The target is a bacterial type II toxin-antitoxin system mRNA interferase toxin of the RelE/StbE family.

Target sequence: MKFYRSNKFKKSYKKRILFNKNLEEQVDERIIRFSENPADPLLKDHALKGKLAGLRSFSITGDIRIVYKKESDLIILYDIGSHNQVYK

Starting antibody Fv, with heavy (HC) and light (LC) chains each numbered sequentially: VH: QVQLVQSGAEVKKPGSSVKVSCKASGGGFSKYAIHWVRQAPGQGLEWMGGISLIFGTTDYNQRFKGRVTITADESTSTAYMELSSLRSEDTAVYYCARTKTYLSLSIVLAYWGQGTLVTVSS VL: DIVMTQTPLSLSVTPGQPASISCRSSQSLDLLDGYSSLHWYLQKPGQSPQLLIYFSSSRASGVPDRFSGSGSGTDFTLKISRVEAEDVGVYYCMQSNENSATFGQGTKLEIK

A model of the two together, with the target as the first chain:
């Protein structure tokens, strides 16, 4: 399983995550958990609907989640942030 | 507990190659980037390149112009740096270092190996 | 290519006195207000480098409060409020992005 960070993900990560030490560590833990078992109930991984159809999301902590697309063995990280930030 | 243990000192002739290993422990090897930094005697630190298995990328300092090759073996949690066409000015201590986090947009080298002295002499 | 310049290159300090080390980059390193892609390392005699400060002002784990980093744009400063004997070594600034890094020349700190 390989990861790719989209330009949108990089911008969102920089703005919302990068300088929050606790949040950055929680993102690391959840990416590890996801890579080991995407079906882990803690992740609450699910398909998105509407304008975001074809994308999925999983939980980091609290209201923060990653939005991604799965293409074969590649995980394309699309966005990261709160529910309101990523589902707009 | 993150530990990086490097292979032992080497003495090489000009024109040969050297391959230094860096074994990581403490988990997460396939997720974090491993970078290589060298230090010639009495000189400063020089970044050489790095490998990130989670992204499938390898990056190099252009100063080395394809003389450096960085690889990794996930099954042994070991990174390698090979420097070819050795010259006397390549005499240095070679360090491996691991990034602090793996999604960061900036290389931050939080954990360092003990260093490997490579001496290039006739 | 980004050029990193440290001043002074050598600093001799009486124990208990403050020390200040400057790092300049040829380009702005700013990411956000108060955060820049500029990091500080200490290499004690005979040891590997260790991370001291990251993103201009964040102290790494285990680094005493007497170490502080500041700066933005092209100008950055590492300060030690009261120098202790164990602070001797060479201090390096480093700029980085996701796929490259450049160190300054280093500043040697000695005790008088």

The structures and binding effects here are model predictions, so experiments might show something different.

The first mutant carries HC F55D, replacing a CDR-H2 phenylalanine that rests against target F3 and R5. It is predicted to be a weaker hit than the starting design, which remains the template, the best design so far. The aspartate cannot be placed reliably. Although an acid might seem a good partner for target R5, losing the ring probably costs more than the charge returns.

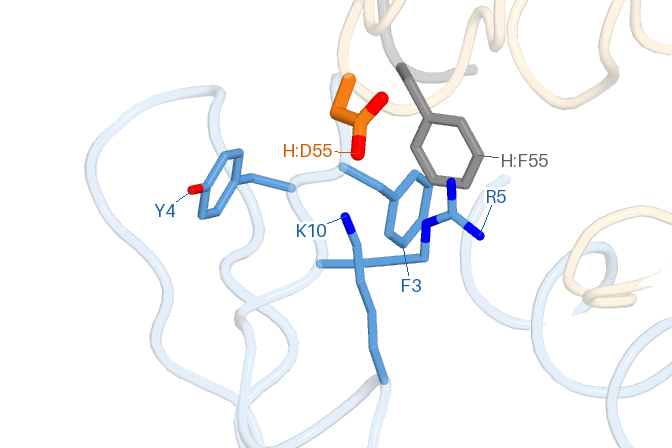
HC F55D beside target F3, Y4, R5 and K10, with the old side chain gray, the new one orange and target residues blue. These views use one predicted model apiece and draw its polar contacts as dashes; the discussion ignores those that don't recur across predictions.

LC E98F replaces a CDR-L3 glutamate that forms salt bridges with target R5 and K10. With this change in place, predicted binding is far weaker than for the template. The model settles on no clear pose, but phenylalanine cannot pair with either positive charge, which is the likely cost.

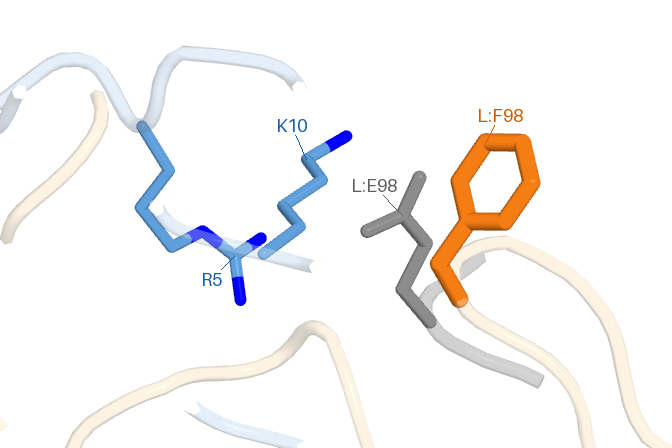
LC E98F, laid onto the template's pose, with target R5 and K10.

HC S104L enlarges a CDR-H3 serine that makes a backbone hydrogen bond to target R5. The expected effect on affinity is detrimental. The leucine's placement is uncertain, so its contacts offer no explanation. One possibility is that this part of the loop has little room for a larger side chain.

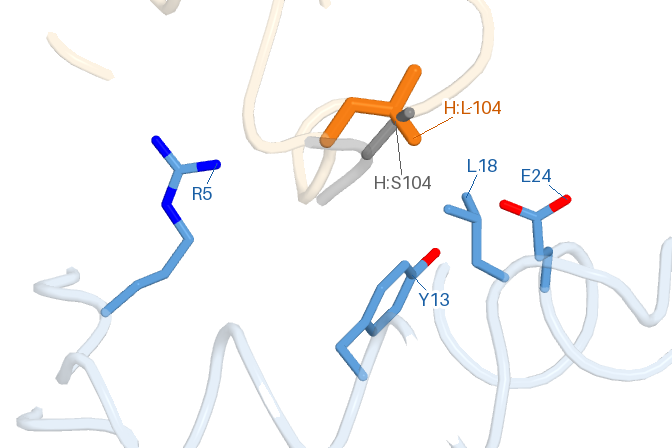
HC S104L with target R5, Y13, L18 and E24.

The next mutant combines HC K31R and HC K100N. The first lysine, in CDR-H1, lies against target S35, while the second, in CDR-H3, only grazes target K21, E25 and D28. Swapped into the template, the pair impairs modelled binding. Neither new residue has a dependable pose. Removing a positive charge near target acids may hurt, but the two effects cannot be separated.

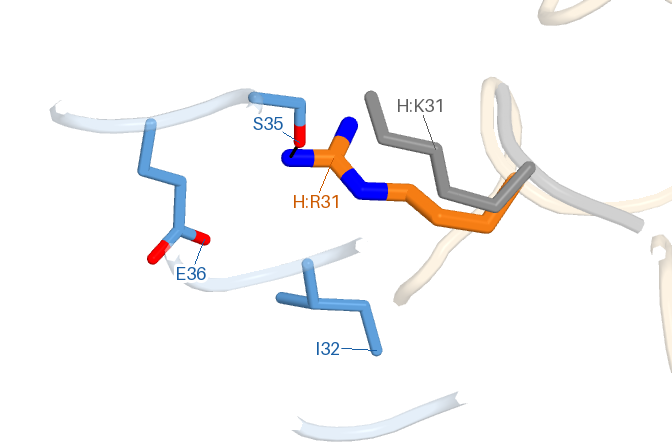
HC K31R with target I32, S35 and E36.

HC L105P changes a CDR-H3 leucine that leans on target K10 and K14. There is reason to expect that it makes binding far stronger, and this mutant becomes the template. The proline sits against target Y13 and K14, while LC E98 loses its salt bridge to target R5. Proline restricts the backbone, so it may hold the loop in a shape that suits this target helix.

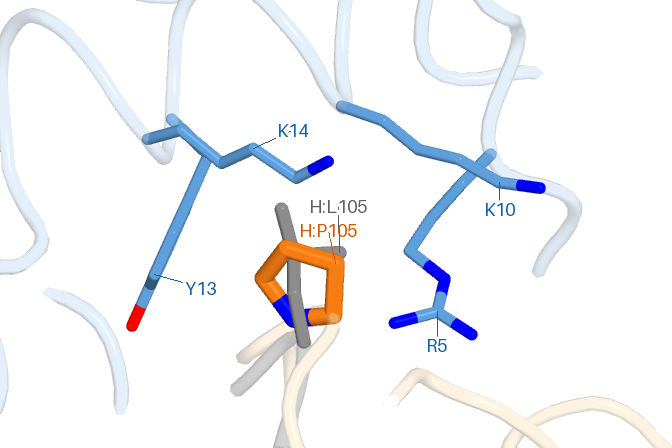
HC L105P with target R5, K10, Y13 and K14.

HC K31V and HC L103D come next, together. In the new template, HC K31 touches target I31. HC L103 nestles among target F9, Y13, I31 and L77 and makes a backbone hydrogen bond to target R5. For this mutant, binding is predicted to deteriorate sharply.

The valine touches target I31 and I32. The aspartate forms a salt bridge with target R5 but leaves the hydrophobic cluster, and its neighbors HC Y102, S104 and P105 each lose a contact. Putting a charge where a greasy side chain sat is the likelier problem, though neither change is tested alone.

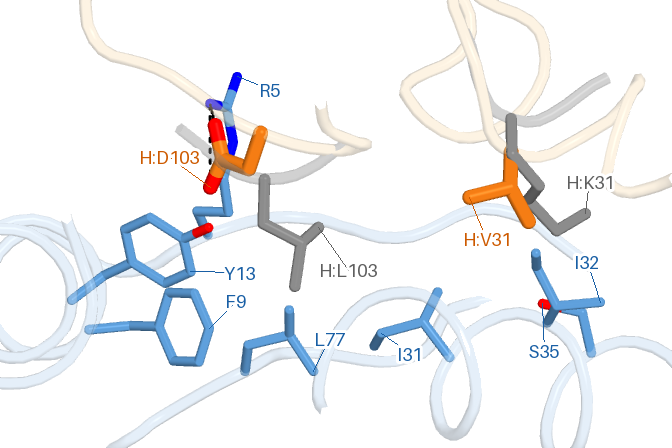
HC L103D and HC K31V with target R5, F9, Y13, I31, I32, S35 and L77.

HC S104Q returns to the serine whose backbone bonds to target R5. The binder with glutamine is predicted to be a weaker hit than the template. It keeps the backbone bond, reaches target L18 and adds a hydrogen bond to target E24, so the contacts do not explain the result. Since leucine also loses here, the loop may need a small residue.

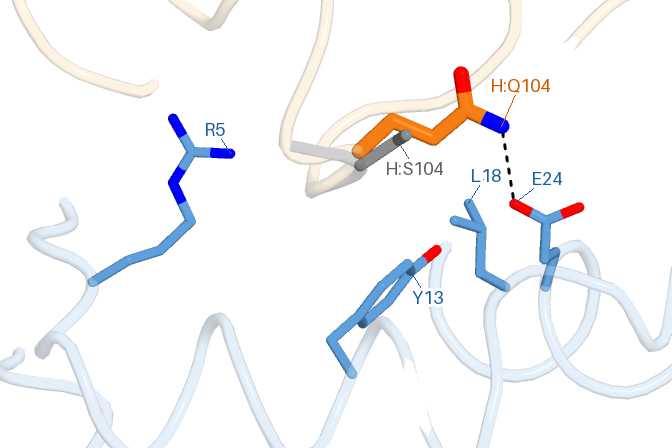
HC S104Q with target R5, Y13, L18 and E24.

HC Y102W and LC Y35I replace two tyrosines. The HC one lies against target D28, I31 and I32, with a backbone hydrogen bond to D28, and the LC one, in CDR-L1, touches target F19. With both in place, computed binding is far weaker than for the template.

The tryptophan reaches target F3 and adds a hydrogen bond to target D28, as does HC Y32, while the isoleucine touches target L18 and F19. These gains do not account for the loss. The bulky tryptophan may strain the fit, but the LC change could also contribute.

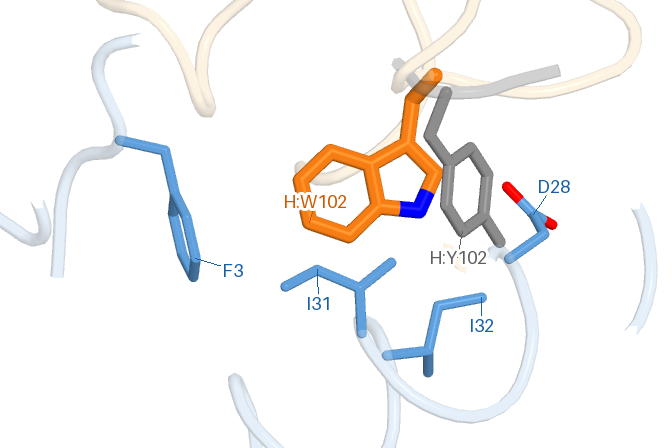
HC Y102W with target F3, D28, I31 and I32.

HC F55M puts a flexible hydrophobic chain in place of the ring that meets target F3 and R5. The predicted effect on affinity is strongly detrimental. Methionine touches the same residues, so the difference presumably lies in how it touches them. A flat ring can stack against aromatic and arginine side chains in a way that neither methionine nor aspartate can.

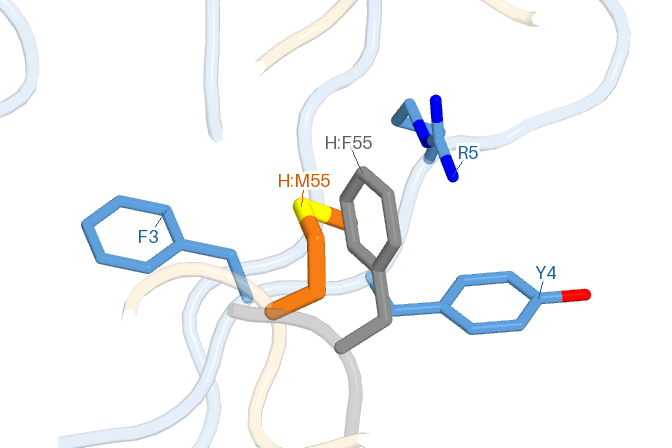
HC F55M with target F3, Y4 and R5.

HC K31F changes only the lysine that touches target I31. Swapped into the template, it boosts predicted binding and is carried forward. The phenylalanine spans target I31, I32 and S35, and HC P105 gains contact with target K10. An uncharged side chain probably suits this largely nonpolar stretch of helix better than lysine does.

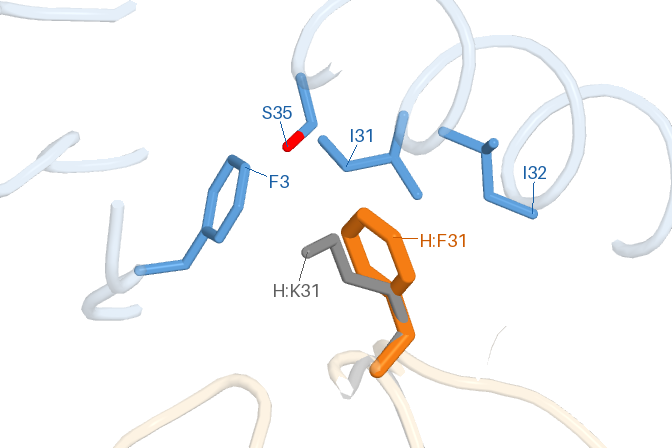
HC K31F with target F3, I31, I32 and S35.

HC L103F is paired with HC P105L, which restores the starting residue at that position. HC L103 sits among target F9, Y13, I31 and L77, and the proline meets target K10, Y13 and K14. There is reason to expect that the pair makes binding far weaker.

Both new residues keep those partners, and the phenylalanine adds target V27. LC E98 regains its salt bridge with target R5, while HC E74 loses one with target K2. Leucine reaching the same residues as proline fits the idea that proline helps through loop shape, although crowding by the new ring may share the blame.

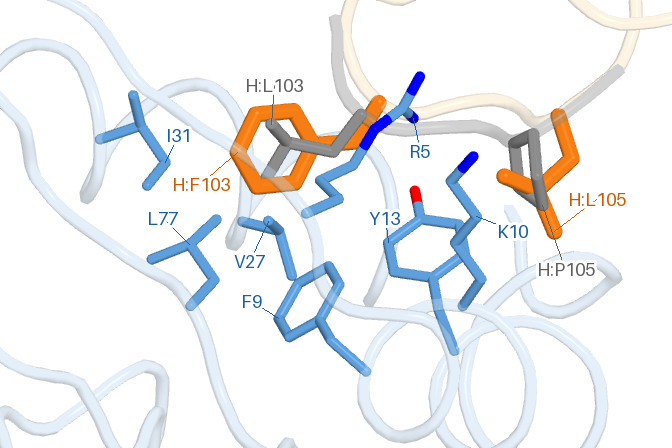
HC L103F and HC P105L with target R5, F9, K10, Y13, V27, I31 and L77.

HC T101S and HC Y102I shrink adjacent CDR-H3 residues. The threonine touches and hydrogen bonds to target E24. The tyrosine now lies against target D28 and I32, with its backbone bond to D28. For this mutant, binding is expected to improve, and it becomes the template.

Those contacts all survive, and the isoleucine adds target I31. HC Y32 gains a hydrogen bond to target D28, while HC E74 loses its salt bridge to target K2. A compact hydrophobic residue may fit the helix better, but neither change can be credited alone. The HC Y32 bond also appears in losing mutants, so it is no guarantee of a gain.

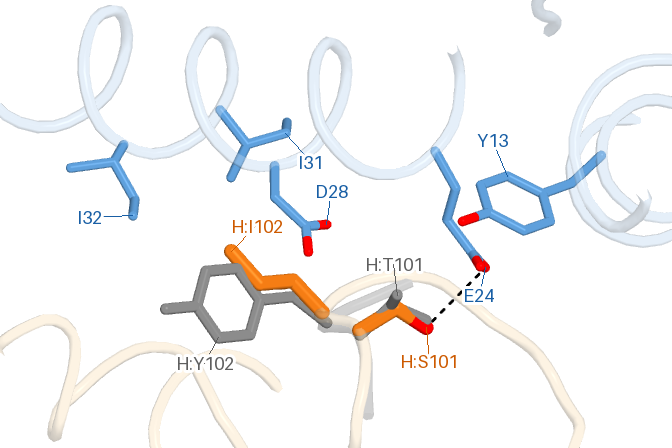
HC Y102I and HC T101S with target Y13, E24, D28, I31 and I32.

HC L103W and LC Y35M replace the leucine in the target's hydrophobic cluster and the tyrosine on target F19. This binder is predicted to be a weaker hit than the template. The tryptophan gains target F3 but loses target F9, and the methionine meets target L18 and F19.

Nearby, HC K100 loses a salt bridge to target E24, HC I102 leaves target I31, and HC S104 loses its backbone bond to target R5. This suggests that the large ring displaces the loop, though the methionine's share is unknown.

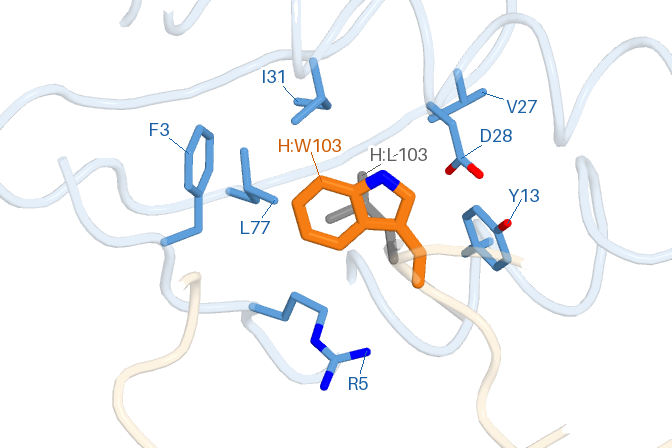
HC L103W with target F3, R5, Y13, V27, D28, I31 and L77.

HC G56W adds a large side chain to a CDR-H2 glycine that only brushes target K2. With it in place, modelled binding is about the same, and the template is kept. The tryptophan lies against target K2, but HC L53 loses its backbone hydrogen bond to that residue, so gain and loss may cancel.

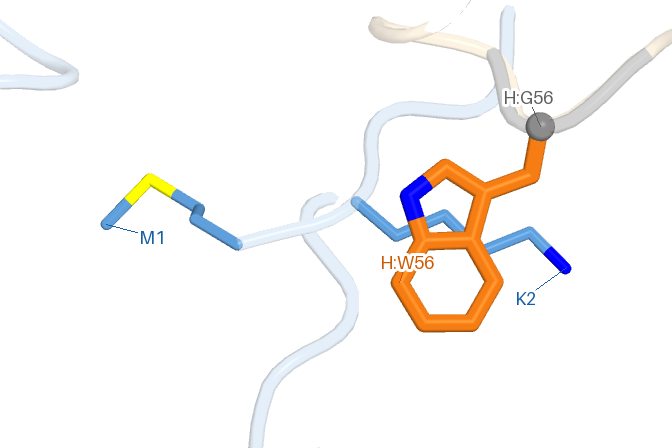
HC G56W with target M1 and K2.

LC R59N changes a CDR-L2 arginine that has no lasting contact with the target. No effect on affinity is expected, and the change is not kept. The asparagine also makes no consistent contact, which probably explains the indifference.

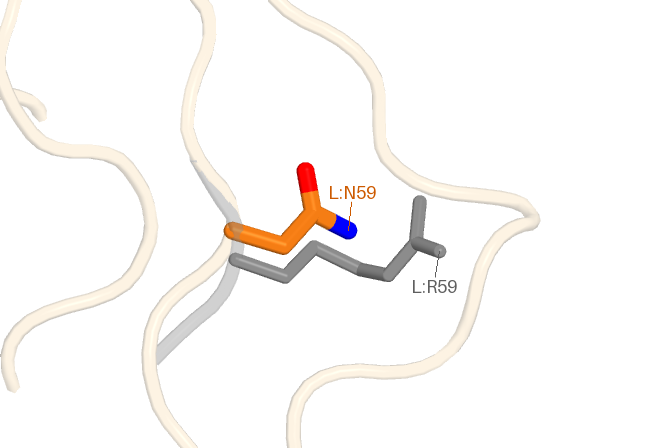
LC R59N, with no target residue close enough to draw.

HC F31N puts a small polar residue in place of the ring covering target I31, I32 and S35. Swapped into the template, it leaves predicted binding about the same, so phenylalanine stays. The asparagine touches target I32 and hydrogen bonds to target S35, and LC L32 picks up target K14. A hydrogen bond apparently can make up for some packing, so this position need not be aromatic.

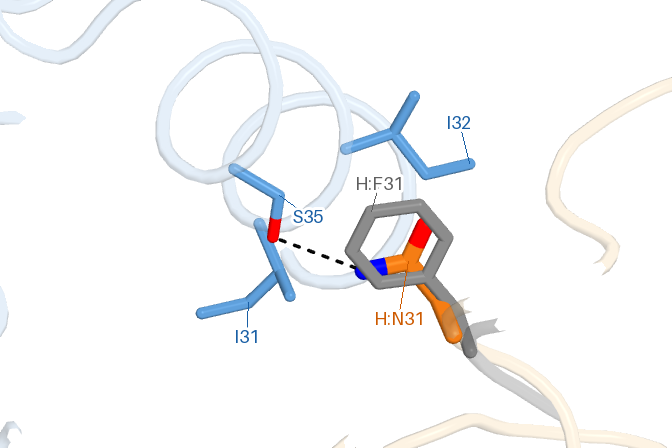
HC F31N with target I31, I32 and S35.

LC Y35T shortens the tyrosine that rests on target F19. For this mutant, binding is predicted to persist largely unchanged, and the template stands. The threonine only grazes target K14, while HC S104 gains contact with target Y13 and LC D33 with target K14. Either these compensate, or the tyrosine contributes little.

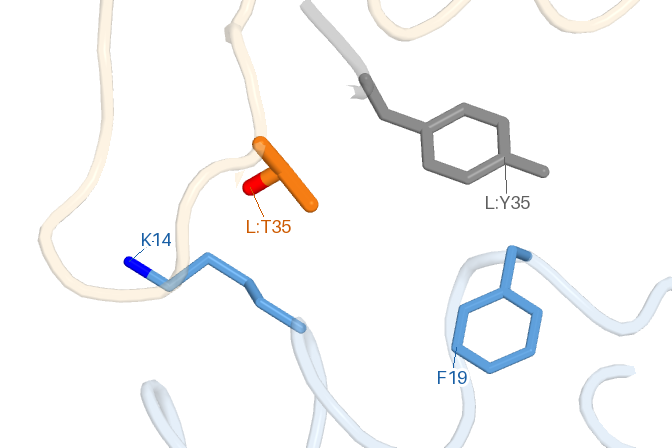
LC Y35T with target K14 and F19.

The best design overall carries HC K31F, T101S, Y102I and L105P with an unchanged LC. It is predicted to bind far more strongly than the starting design, and its interface is modelled with confidence.

Final sequence: VH: QVQLVQSGAEVKKPGSSVKVSCKASGGGFSFYAIHWVRQAPGQGLEWMGGISLIFGTTDYNQRFKGRVTITADESTSTAYMELSSLRSEDTAVYYCARTKSILSPSIVLAYWGQGTLVTVSS VL: DIVMTQTPLSLSVTPGQPASISCRSSQSLDLLDGYSSLHWYLQKPGQSPQLLIYFSSSRASGVPDRFSGSGSGTDFTLKISRVEAEDVGVYYCMQSNENSATFGQGTKLEIK

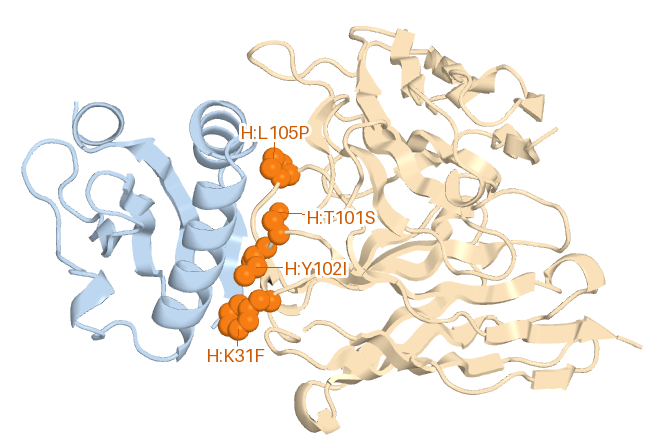
The whole final complex, with the target pale blue, the binder pale orange and the side chains that differ from the start as orange spheres.

Against this target, the predictions favor an interface carried by compact CDR-H3 side chains. They prefer leucine at HC 103 among target F9, Y13, I31 and L77, a small serine at HC 104, and proline at HC 105 against target K10, Y13 and K14. Serine at HC 101 and isoleucine at HC 102 are favored as a pair along target E24, D28, I31 and I32.

Around that loop, they favor an aromatic ring at HC 55 against target F3 and R5, an acid at LC 98 paired with target K10, and a neutral residue at HC 31, phenylalanine or asparagine, that reaches target I32 and S35. HC 56, LC 35 and LC 59 each tolerate the single change tried.

The predictions argue against losing the HC 55 ring or the LC 98 charge, and against enlarging HC 104. Tryptophan at HC 102 and an acidic or aromatic residue at HC 103 also look unfavorable, though that evidence comes only from paired changes. Several mutants gain contacts yet lose predicted affinity, so the fit of a side chain appears to matter more than how many target residues it reaches.